# Redesigning a nanobody against a clostridial DUF503 protein

Target, a DUF503 domain-containing protein from Clostridia: MPLMVIGVGRATLRIAGARSLKDKRRVLKSLLTRLHNRFNVAAAEVGLHDRHREAEIGIACVSTAGSHADSILAAILEFLQIQGDIELIDYHTELF

Starting nanobody, numbered sequentially rather than by an antibody scheme: EVQLVESGGGLVQAGGSLRLSCVASGISFDLGIMAWYRQPPGNERDWVATIFKSGTYYADSVKGRFTVSRDNAKNTLYLQMNSLEPEDTATYYCWDNRRRIWGQGTLVTVSS

Co-folded model of the target and the binder:
């Protein structure tokens, strides 16, 4: 019987250039679109909603192997680190 | 005035080991989130490893062979590279995430 593994990532972002919640939402919409274009994952803002220069992003992927889920989450970390419109402050992953 | 300086690169045979250092000068001891990248000859810069306060993360190509660490008292980031392969040949750069600055790089050449 195949195993099911859920990989979860949580990223804390700073958006230094955002001057309003509208600015933040525009930056996050663009980021989430780029993320979804690159990876087959679910992702959304999950915290710091009332902060215009900060955001928390939740990420989830499904796999049959923990090593594969870890690889996806590490690739997402690399992706987030190079995005010019955000600053990655923290990143935490967990497998279920 | 704020600089990251890598060292420890050189020529090594496949299967060998090297330890790279990245010393931050003109910066406080709070290194924050730091990373290693590498640029193989004729290619784009690739991510290698990142160290957060809470943990470390590695590219698949180096996982199990490379270890990133830091010594905050010495303001230094390290990359221990074991079981080196010719595909690891590259200029290695350290990256300070908060300040968005790169070091000048140190060349690693792995011969077969």
């Amino acid at each position: 019987m195949p195993l099911m593994v859920i990989g979860v990532g949580r990223a804390t972002l700073r958006i230094a250039g955002a001057r309003s919640l509208k600015d933040k939402r525009r930056v996050l919409k663009s980021l989430l679109t780029r993320l979804h274009n690159r990876f087959n994952v679910a992702a959304a803002e999950v915290g710091l909603h009332d902060r215009h220069r900060e955001a928390e992003i939740g990420i989830a992927c499904v796999s049959t192997a923990g090593s594969h889920a870890d690889s996806i989450l590490a690739a997402i970390l690399e992706f987030l680190q190079i995005q010019g419109d955000i600053e990655l402050i923290d990143y935490h992953t967990e497998l279920f | 005035e704020v600089q990251l300086v890598e060292s420890g690169g050189g020529l090594v045979q496949a299967g060998g080991s090297l330890r790279l250092s990245c010393v931050a000068s003109g910066i406080s001891f709070d290194l924050g989130i730091m990373a290693w990248y590498r640029q193989p000859p004729g290619n784009e810069r690739d991510w290698v490893a990142t160290i957060f306060k809470s943990g470390t993360y590695y590219a698949d190509s180096v996982k199990g062979r490379f270890t990133v660490s830091r010594d905050n008292a010495k303001n230094t980031l390290y990359l221990q590279m074991n079981s080196l392969e010719p595909e690891d040949t590259a200029t290695y750069y350290c990256w300070d995430n908060r300040r968005r600055i790169w070091g000048q790089g140190t060349l690693v050449t792995v011969s077969s």

All structures and binding outcomes here came from computation, and none was measured.

## The three CDR loops

Round 1 applied A35→D + R100→G, in CDR1 and CDR3 respectively, and binding was expected to weaken. Neither this variant nor the starting nanobody could be placed on the target with confidence, so contacts offered no explanation. The starting sequence remained the incumbent, the best design so far and the basis for the next round.

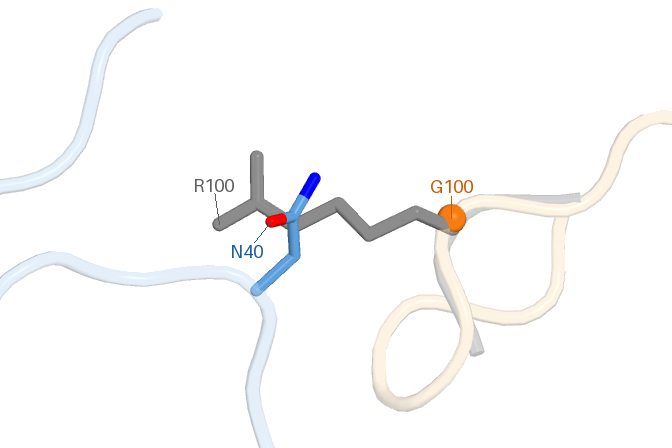
R100→G near target N40, with the old binder laid onto the new pose and, as in every close-up, the old side chain gray, the new one orange and target residues blue. In every panel, a dashed line is a polar contact in that particular model; the text goes by what most predictions agree on, which may be fewer bonds.

In round 2, Y57→H + R98→P was predicted to enhance affinity, and both replacements were kept. A credible binding mode now emerged. H57 in CDR2 lay against target L77 and Y91 and hydrogen-bonded to the Y91 backbone, while P98 in CDR3 only grazed target E87. Histidine offers both a flat face for packing and ring nitrogens for hydrogen bonding, which plausibly suited this spot, though the two replacements could not be credited separately.

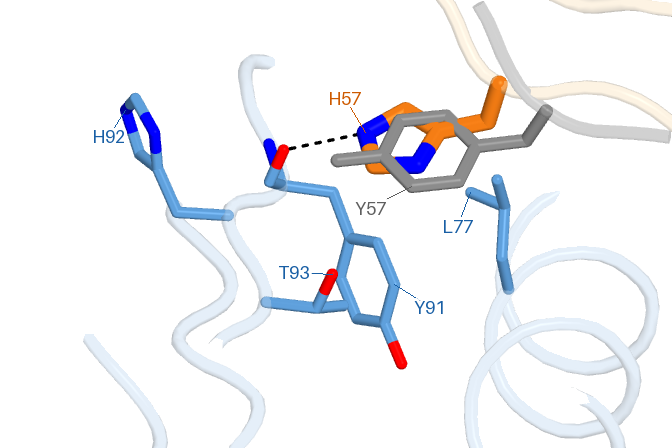
Y57→H beside target L77, Y91, H92 and T93.

Following T56→E + N97→Q in round 3, the nanobody was predicted to bind more strongly, and this variant became the incumbent. Position 56 in CDR2 had no lasting hold on the target before or after. In CDR3, N97 had only brushed target Q81, E87 and L88, whereas Q97 settled against E87 and L88 and hydrogen-bonded to the L88 backbone. Binder Y37 also gained a hydrogen bond to target Q81, and binder W95 came to rest on Q81 and I82. Glutamine's extra methylene may have brought the amide within reach of the strand, although a contribution from E56 could not be excluded.

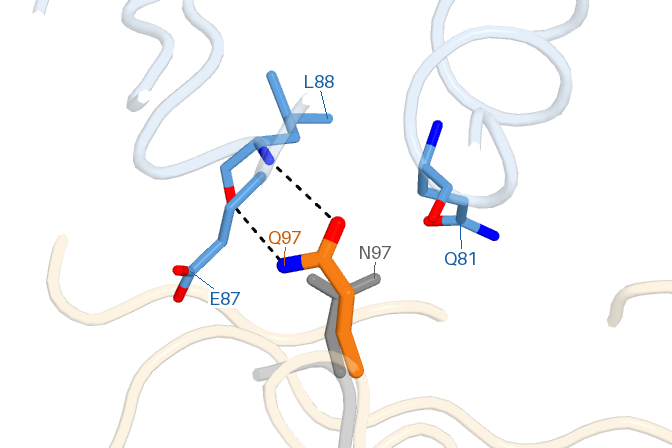
N97→Q with target Q81, E87 and L88.

Round 4 tried Q97→R + P98→R, which seemed to leave predicted affinity lower. R97 exchanged glutamine's grip on target E87 and L88 for hydrogen bonds to the backbone of Q81, Q83 and I86. R98 leaned on target E87 but came close to the like-charged target R14. Binder I33 shifted from target L88 to I89, binder S54 gained a bond to the target Y91 backbone, and binder Y37 and W95 lost their contacts with target Q81. Either arginine could have driven this rearrangement, and neither was kept.

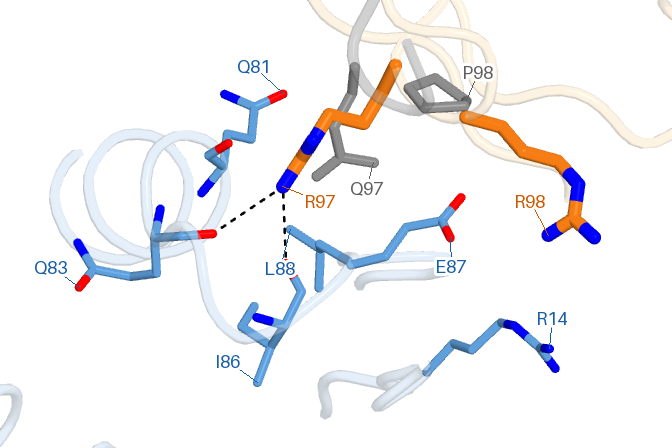
Q97→R + P98→R among target R14, Q81, Q83, I86, E87 and L88.

In round 5, I33→F + S54→K seemed to strongly disfavor the modelled complex relative to the incumbent. In CDR1, F33 kept isoleucine's contact with target L88 and also reached Q81. In CDR2, S54 had hydrogen-bonded to target D90, but K54 only skimmed D90 and H92, despite a charge complementary to the aspartate. Binder Q97 lost its hold on target L88, and binder W95 lost target I82. The larger side chains may have displaced CDR3, but the blame could not be divided.

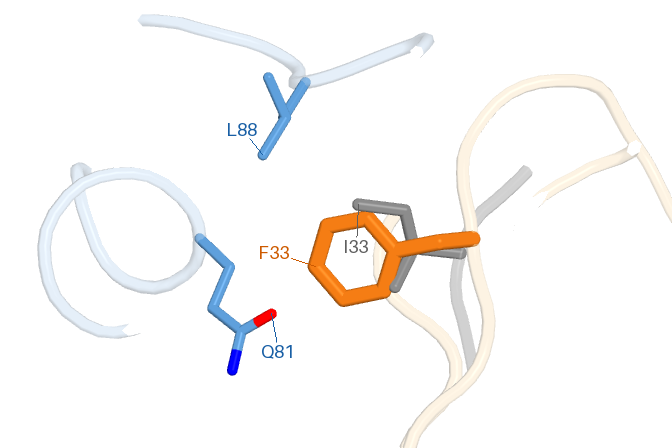
I33→F next to target Q81 and L88.

## CDR2 and CDR3 along the target strand

When round 6 applied F52→I + Q97→N, binding was expected to weaken sharply. F52 in CDR2 had spread across target L77, L88, I89, D90 and Y91, whereas I52 retained only L88, I89 and D90. N97 left target E87 and L88 and hydrogen-bonded to T93 instead. The whole nanobody sat differently on the target, so the result said little about either side chain alone.

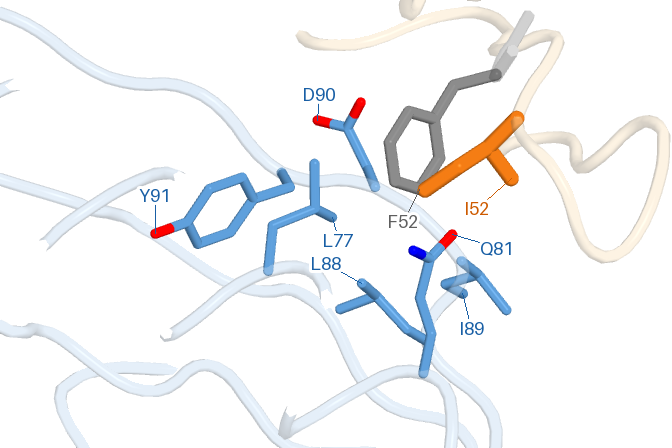
F52→I with target L77, Q81, L88, I89, D90 and Y91.

The round 7 variant, S54→H, was predicted to lower affinity. Serine's hydrogen bond to target D90 disappeared, and the histidine found no stable contact in its place. Since this was the only replacement, the likely cost was giving up a useful interaction with the strand and getting nothing back.

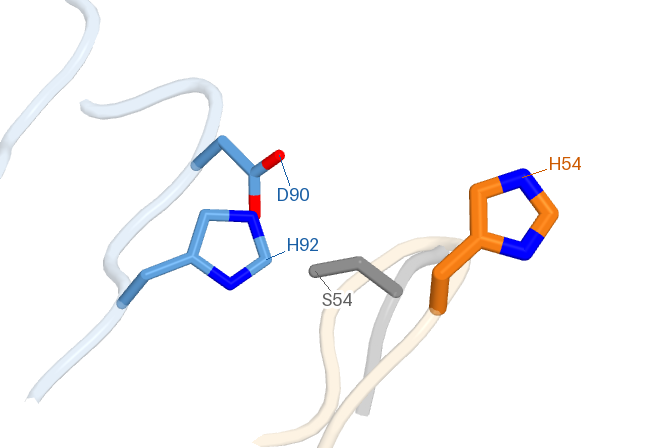
S54→H beside target D90 and H92.

Following S54→D + R100→Y in round 8, the nanobody was predicted to bind much more weakly. D54 no longer engaged the target, as might be expected of a carboxylate replacing the hydrogen-bond donor to target D90. In CDR3, R100 had bonded to the backbone of target Q83 and I86, in the loop after the helix, while the uncharged Y100 bonded to the I82 backbone instead. Binder Q97 also lost its bond to the target L88 backbone. Either replacement could have been costly.

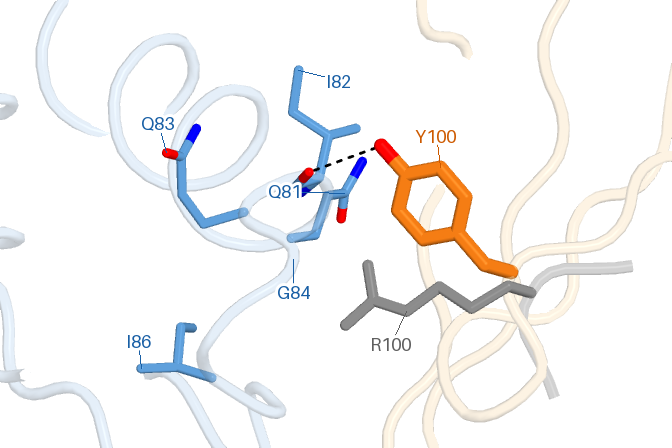
R100→Y near target Q81, I82, Q83, G84 and I86.

Round 9 tested Y58→R in CDR2, and it appeared to leave computed affinity lower. Y58 had made only glancing contact with target A74, and R58 made none that persisted, while binder R100 actually gained a hydrogen bond to the target Q81 backbone. The contacts did not explain the decline. Perhaps the tyrosine helped support the nanobody's own structure.

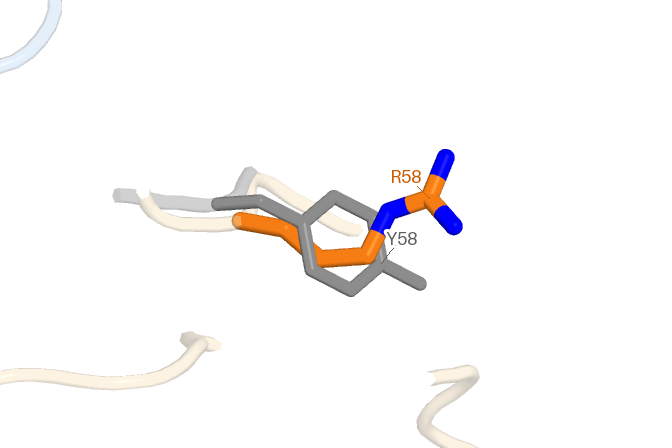
Y58→R, with no target residue near enough to be drawn.

In round 10, F52→Y + Q97→D seemed to strongly disfavor complex formation in the model. No reliable placement remained, so there were no new contacts to read. The pair added a hydroxyl to the ring that had lain against target L77 and Y91, and put a negative charge where Q97 had touched target E87. Both were chemically plausible liabilities.

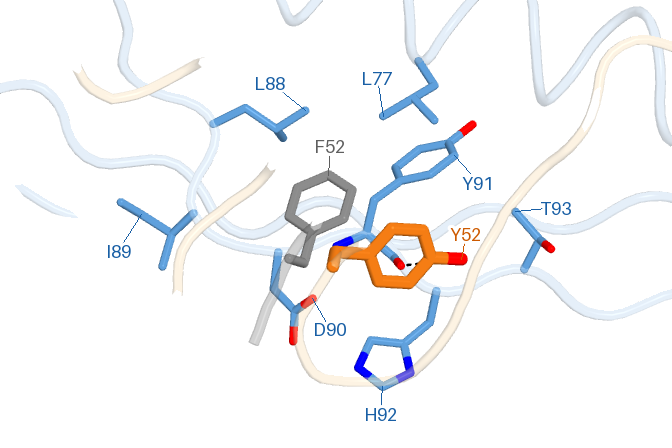
F52→Y with target L77 and the stretch from L88 to T93.

When round 11 applied F52→Y + S54→P, binding was expected to fall steeply, and again the binding mode became uncertain. Proline lacks the hydroxyl that S54 had offered target D90, and it also constrains the loop backbone. Tyrosine at 52 was common to this round and the previous one, which made it a suspect, but it was never tested alone.

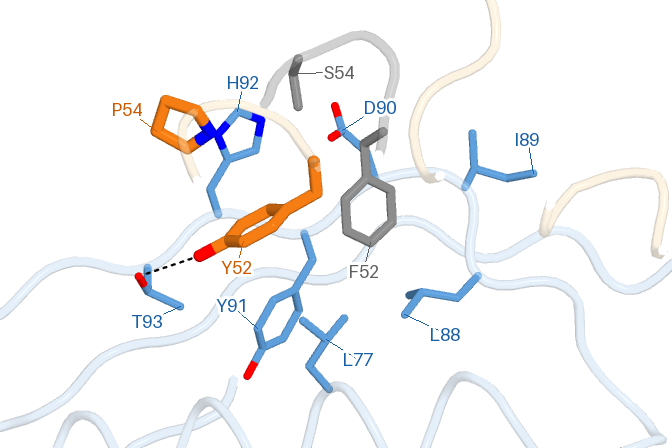
F52→Y + S54→P with target L77 and the stretch from L88 to T93.

In round 12, F52→L was predicted to enhance affinity and gave the new incumbent. L52 itself touched target L77, D90 and Y91 only lightly, in place of phenylalanine's broad contact. Its neighbors did more: binder T50 now rested against target L77, and binder S54 added hydrogen bonds from its own backbone to target D90 and from its side chain to the Y91 backbone. Binder H57 lost its bond to that same backbone, and binder Q97 lost its packing with target E87. Leucine, smaller but still hydrophobic, may have let CDR2 seat more snugly as a whole.

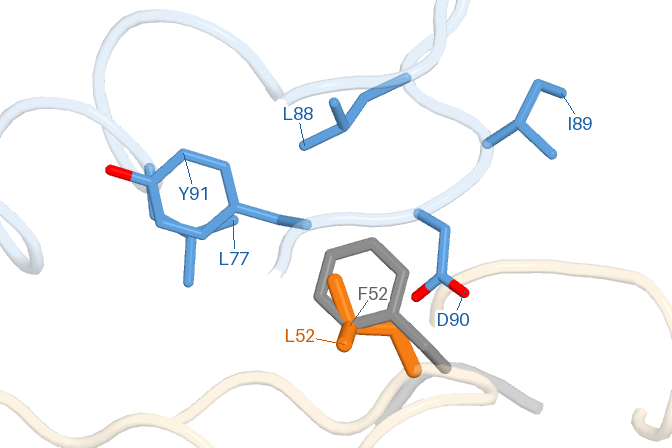
F52→L among target L77, L88, I89, D90 and Y91.

## The target's helix, loop and strand

Following T50→K + R100→N in round 13, the nanobody was predicted to bind far more weakly. T50 in CDR2 had nestled against target L77 and Q81 and hydrogen-bonded to Q81, while R100 had bonded to the backbone of target Q81, Q83 and I86. The variant could not be positioned with any confidence. Lysine may have been too long for the first site and neutral asparagine too short for the second, but the effects were inseparable.

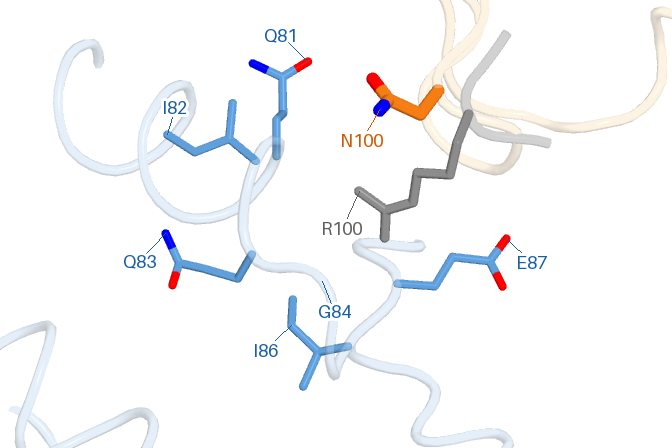
R100→N near target Q81 through G84, I86 and E87.

Round 14 made the conservative replacement R100→K, which seemed to leave predicted affinity about where it was. Lysine stayed loosely in touch with target Q81, Q83 and I86 without reproducing arginine's hydrogen bonds. Backbone carbonyls at the C-terminal end of a helix create a favorable site for positive charge, so the charge may have mattered more than the exact bonds. The incumbent kept R100.

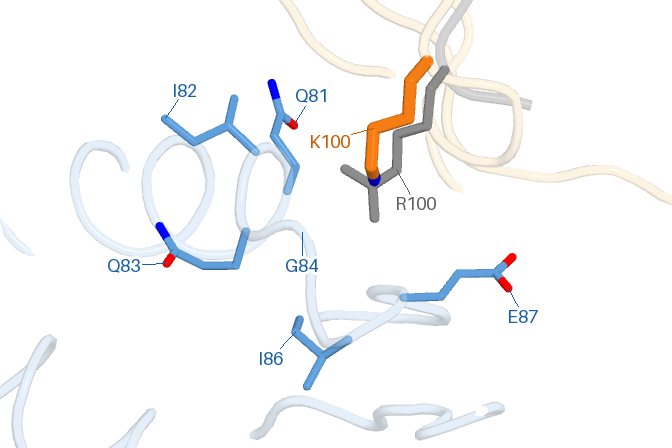
R100→K near target Q81 through G84, I86 and E87.

In round 15, S54→G seemed to disfavor the modelled complex relative to the incumbent. Glycine preserved the hydrogen bond from the binder's backbone to target D90. It gave up everything the serine side chain had supplied, namely bonds to target D90 and the Y91 backbone and packing against H92. Binder L52 moved into firmer contact with target Y91, apparently too little to compensate.

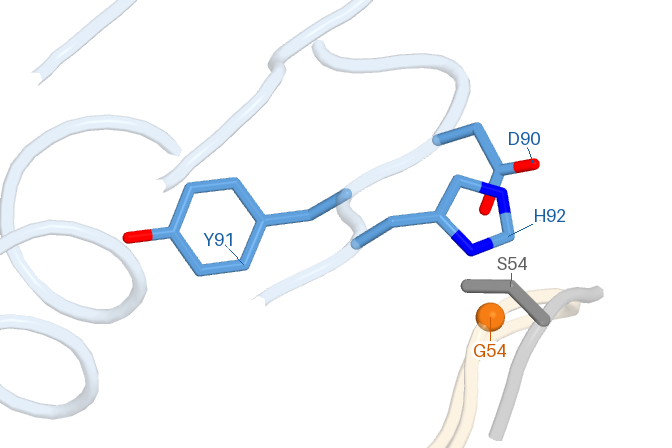
S54→G facing target D90, Y91 and H92.

When round 16 applied S54→Y, binding was expected to hold roughly steady. Y54 lost serine's hydrogen bonds to target D90 and Y91 but lay against H92, and binder L52 pressed more firmly on target L77 and Y91. This packing probably offset the missing bonds. Position 54 therefore seemed to need some productive side-chain contact with the strand, which serine and tyrosine supplied and histidine and glycine had not. The incumbent retained serine.

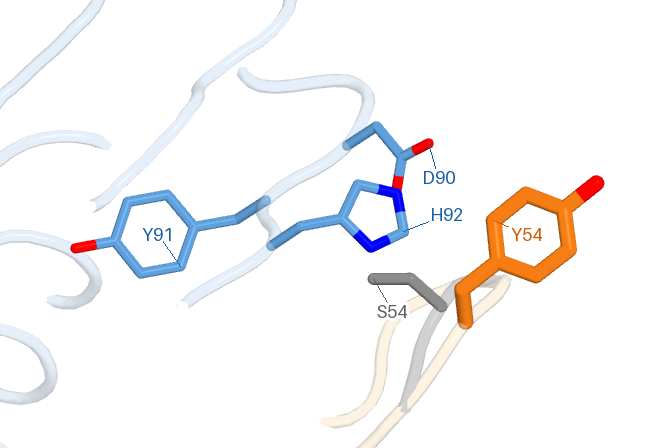
S54→Y facing target D90, Y91 and H92.

The round 17 variant, P98→R, was predicted to enhance affinity and became the incumbent, restoring the starting residue. Arginine, like proline, only brushed target E87, so there was no clear salt bridge to credit. The gains lay elsewhere, with binder Y37 against target E78, L52 against target L77 and Q97 back against target E87. Removing proline's constraint may have helped CDR3 settle, or the positive charge may have suited the acidic neighborhood. In hindsight, Q97→R looked the likelier problem in round 4, although position 52 had also changed since then.

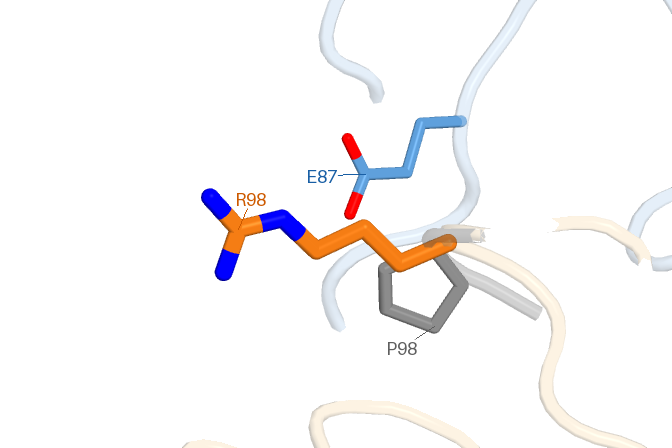
P98→R beside target E87.

Following R100→E in round 18, the nanobody was predicted to bind more weakly. Arginine's bonds to the backbone of target Q81, Q83 and I86 vanished, and glutamate formed no lasting contact. Binder Y37 also lost its packing with target E78, as did binder W95 with target I82. A carboxylate cannot donate hydrogen bonds to carbonyls and tends to be repelled by them. Together with the tolerance for lysine, this suggested a site that preferred positive charge.

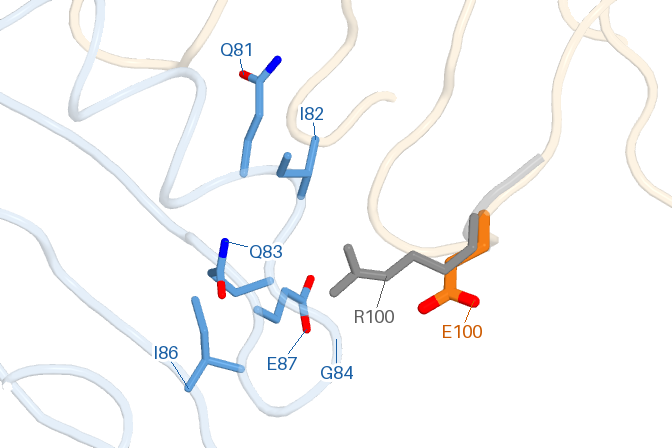
R100→E near target Q81 through G84, I86 and E87.

Round 19 tested T50→S, which appeared to leave computed affinity far lower. Although serine kept a hydroxyl, it held neither threonine's hydrogen bond to target Q81 nor its packing against L77 and Q81. Binder Q97 also slipped off target E87, and binder R100 lost its bond to the target Q81 backbone. Threonine's methyl group probably both filled space against the helix and oriented the hydroxyl. The incumbent kept T50.

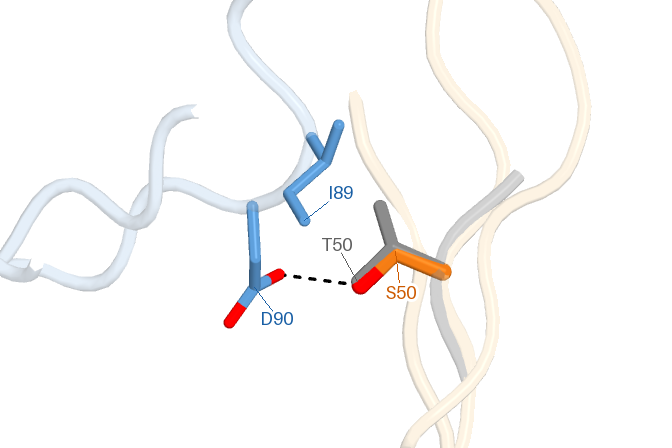
T50→S with target I89 and D90, shown with the old binder laid onto the new pose.

## The interface as a whole

The best design was the incumbent from round 17, carrying F52→L + T56→E + Y57→H + N97→Q. It was predicted to bind far better than the starting nanobody, with a confidently modelled interface.

Final nanobody: EVQLVESGGGLVQAGGSLRLSCVASGISFDLGIMAWYRQPPGNERDWVATILKSGEHYADSVKGRFTVSRDNAKNTLYLQMNSLEPEDTATYYCWDQRRRIWGQGTLVTVSS

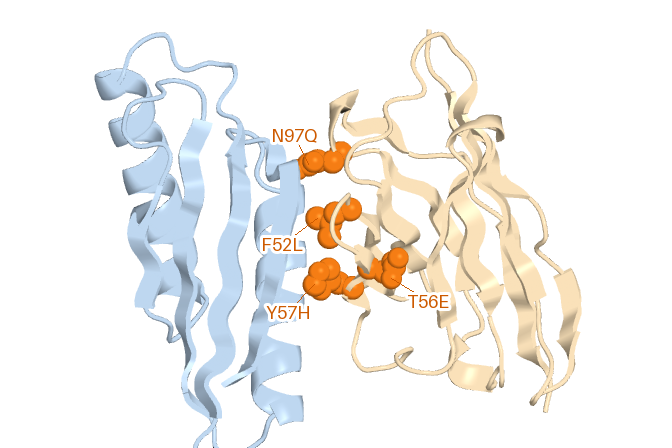
The whole final complex, with the target pale blue, the binder pale orange and the side chains that differ from the start as orange spheres.

The predictions favored a binder that covered both the target's helix and its neighboring strand. On the helix, binder T50 combined a close fit against target L77 and Q81 with a hydrogen bond to Q81, and binder W95 covered Q81 and I82. The framework contributed too, though it was never varied: W47 lay over target A74, L77 and E78, Y37 hydrogen-bonded to E78 and Q81, and D60 to S71. Binder H57 bridged helix and strand by contacting target L77 and Y91.

Along the strand, the models preferred leucine to phenylalanine at binder position 52, against target L77, D90 and Y91. Position 54 was best served by serine bonding to target D90 and Y91, or about equally by tyrosine against H92. Binder I33 and Q97 met at target L88, where glutamine's amide reached the backbone, and every variant that replaced Q97 fared worse, though always with a second replacement. Arginine was preferred to proline at binder position 98, and a long cation, arginine or lysine, suited position 100 at the end of the target helix.

The clearest things to avoid, by these predictions, were trimming binder T50 to serine, placing an acid at 100, leaving 54 without a side-chain contact, and exchanging Y58 for arginine. Tyrosine at 52 also deserved caution, on the weaker evidence of paired replacements.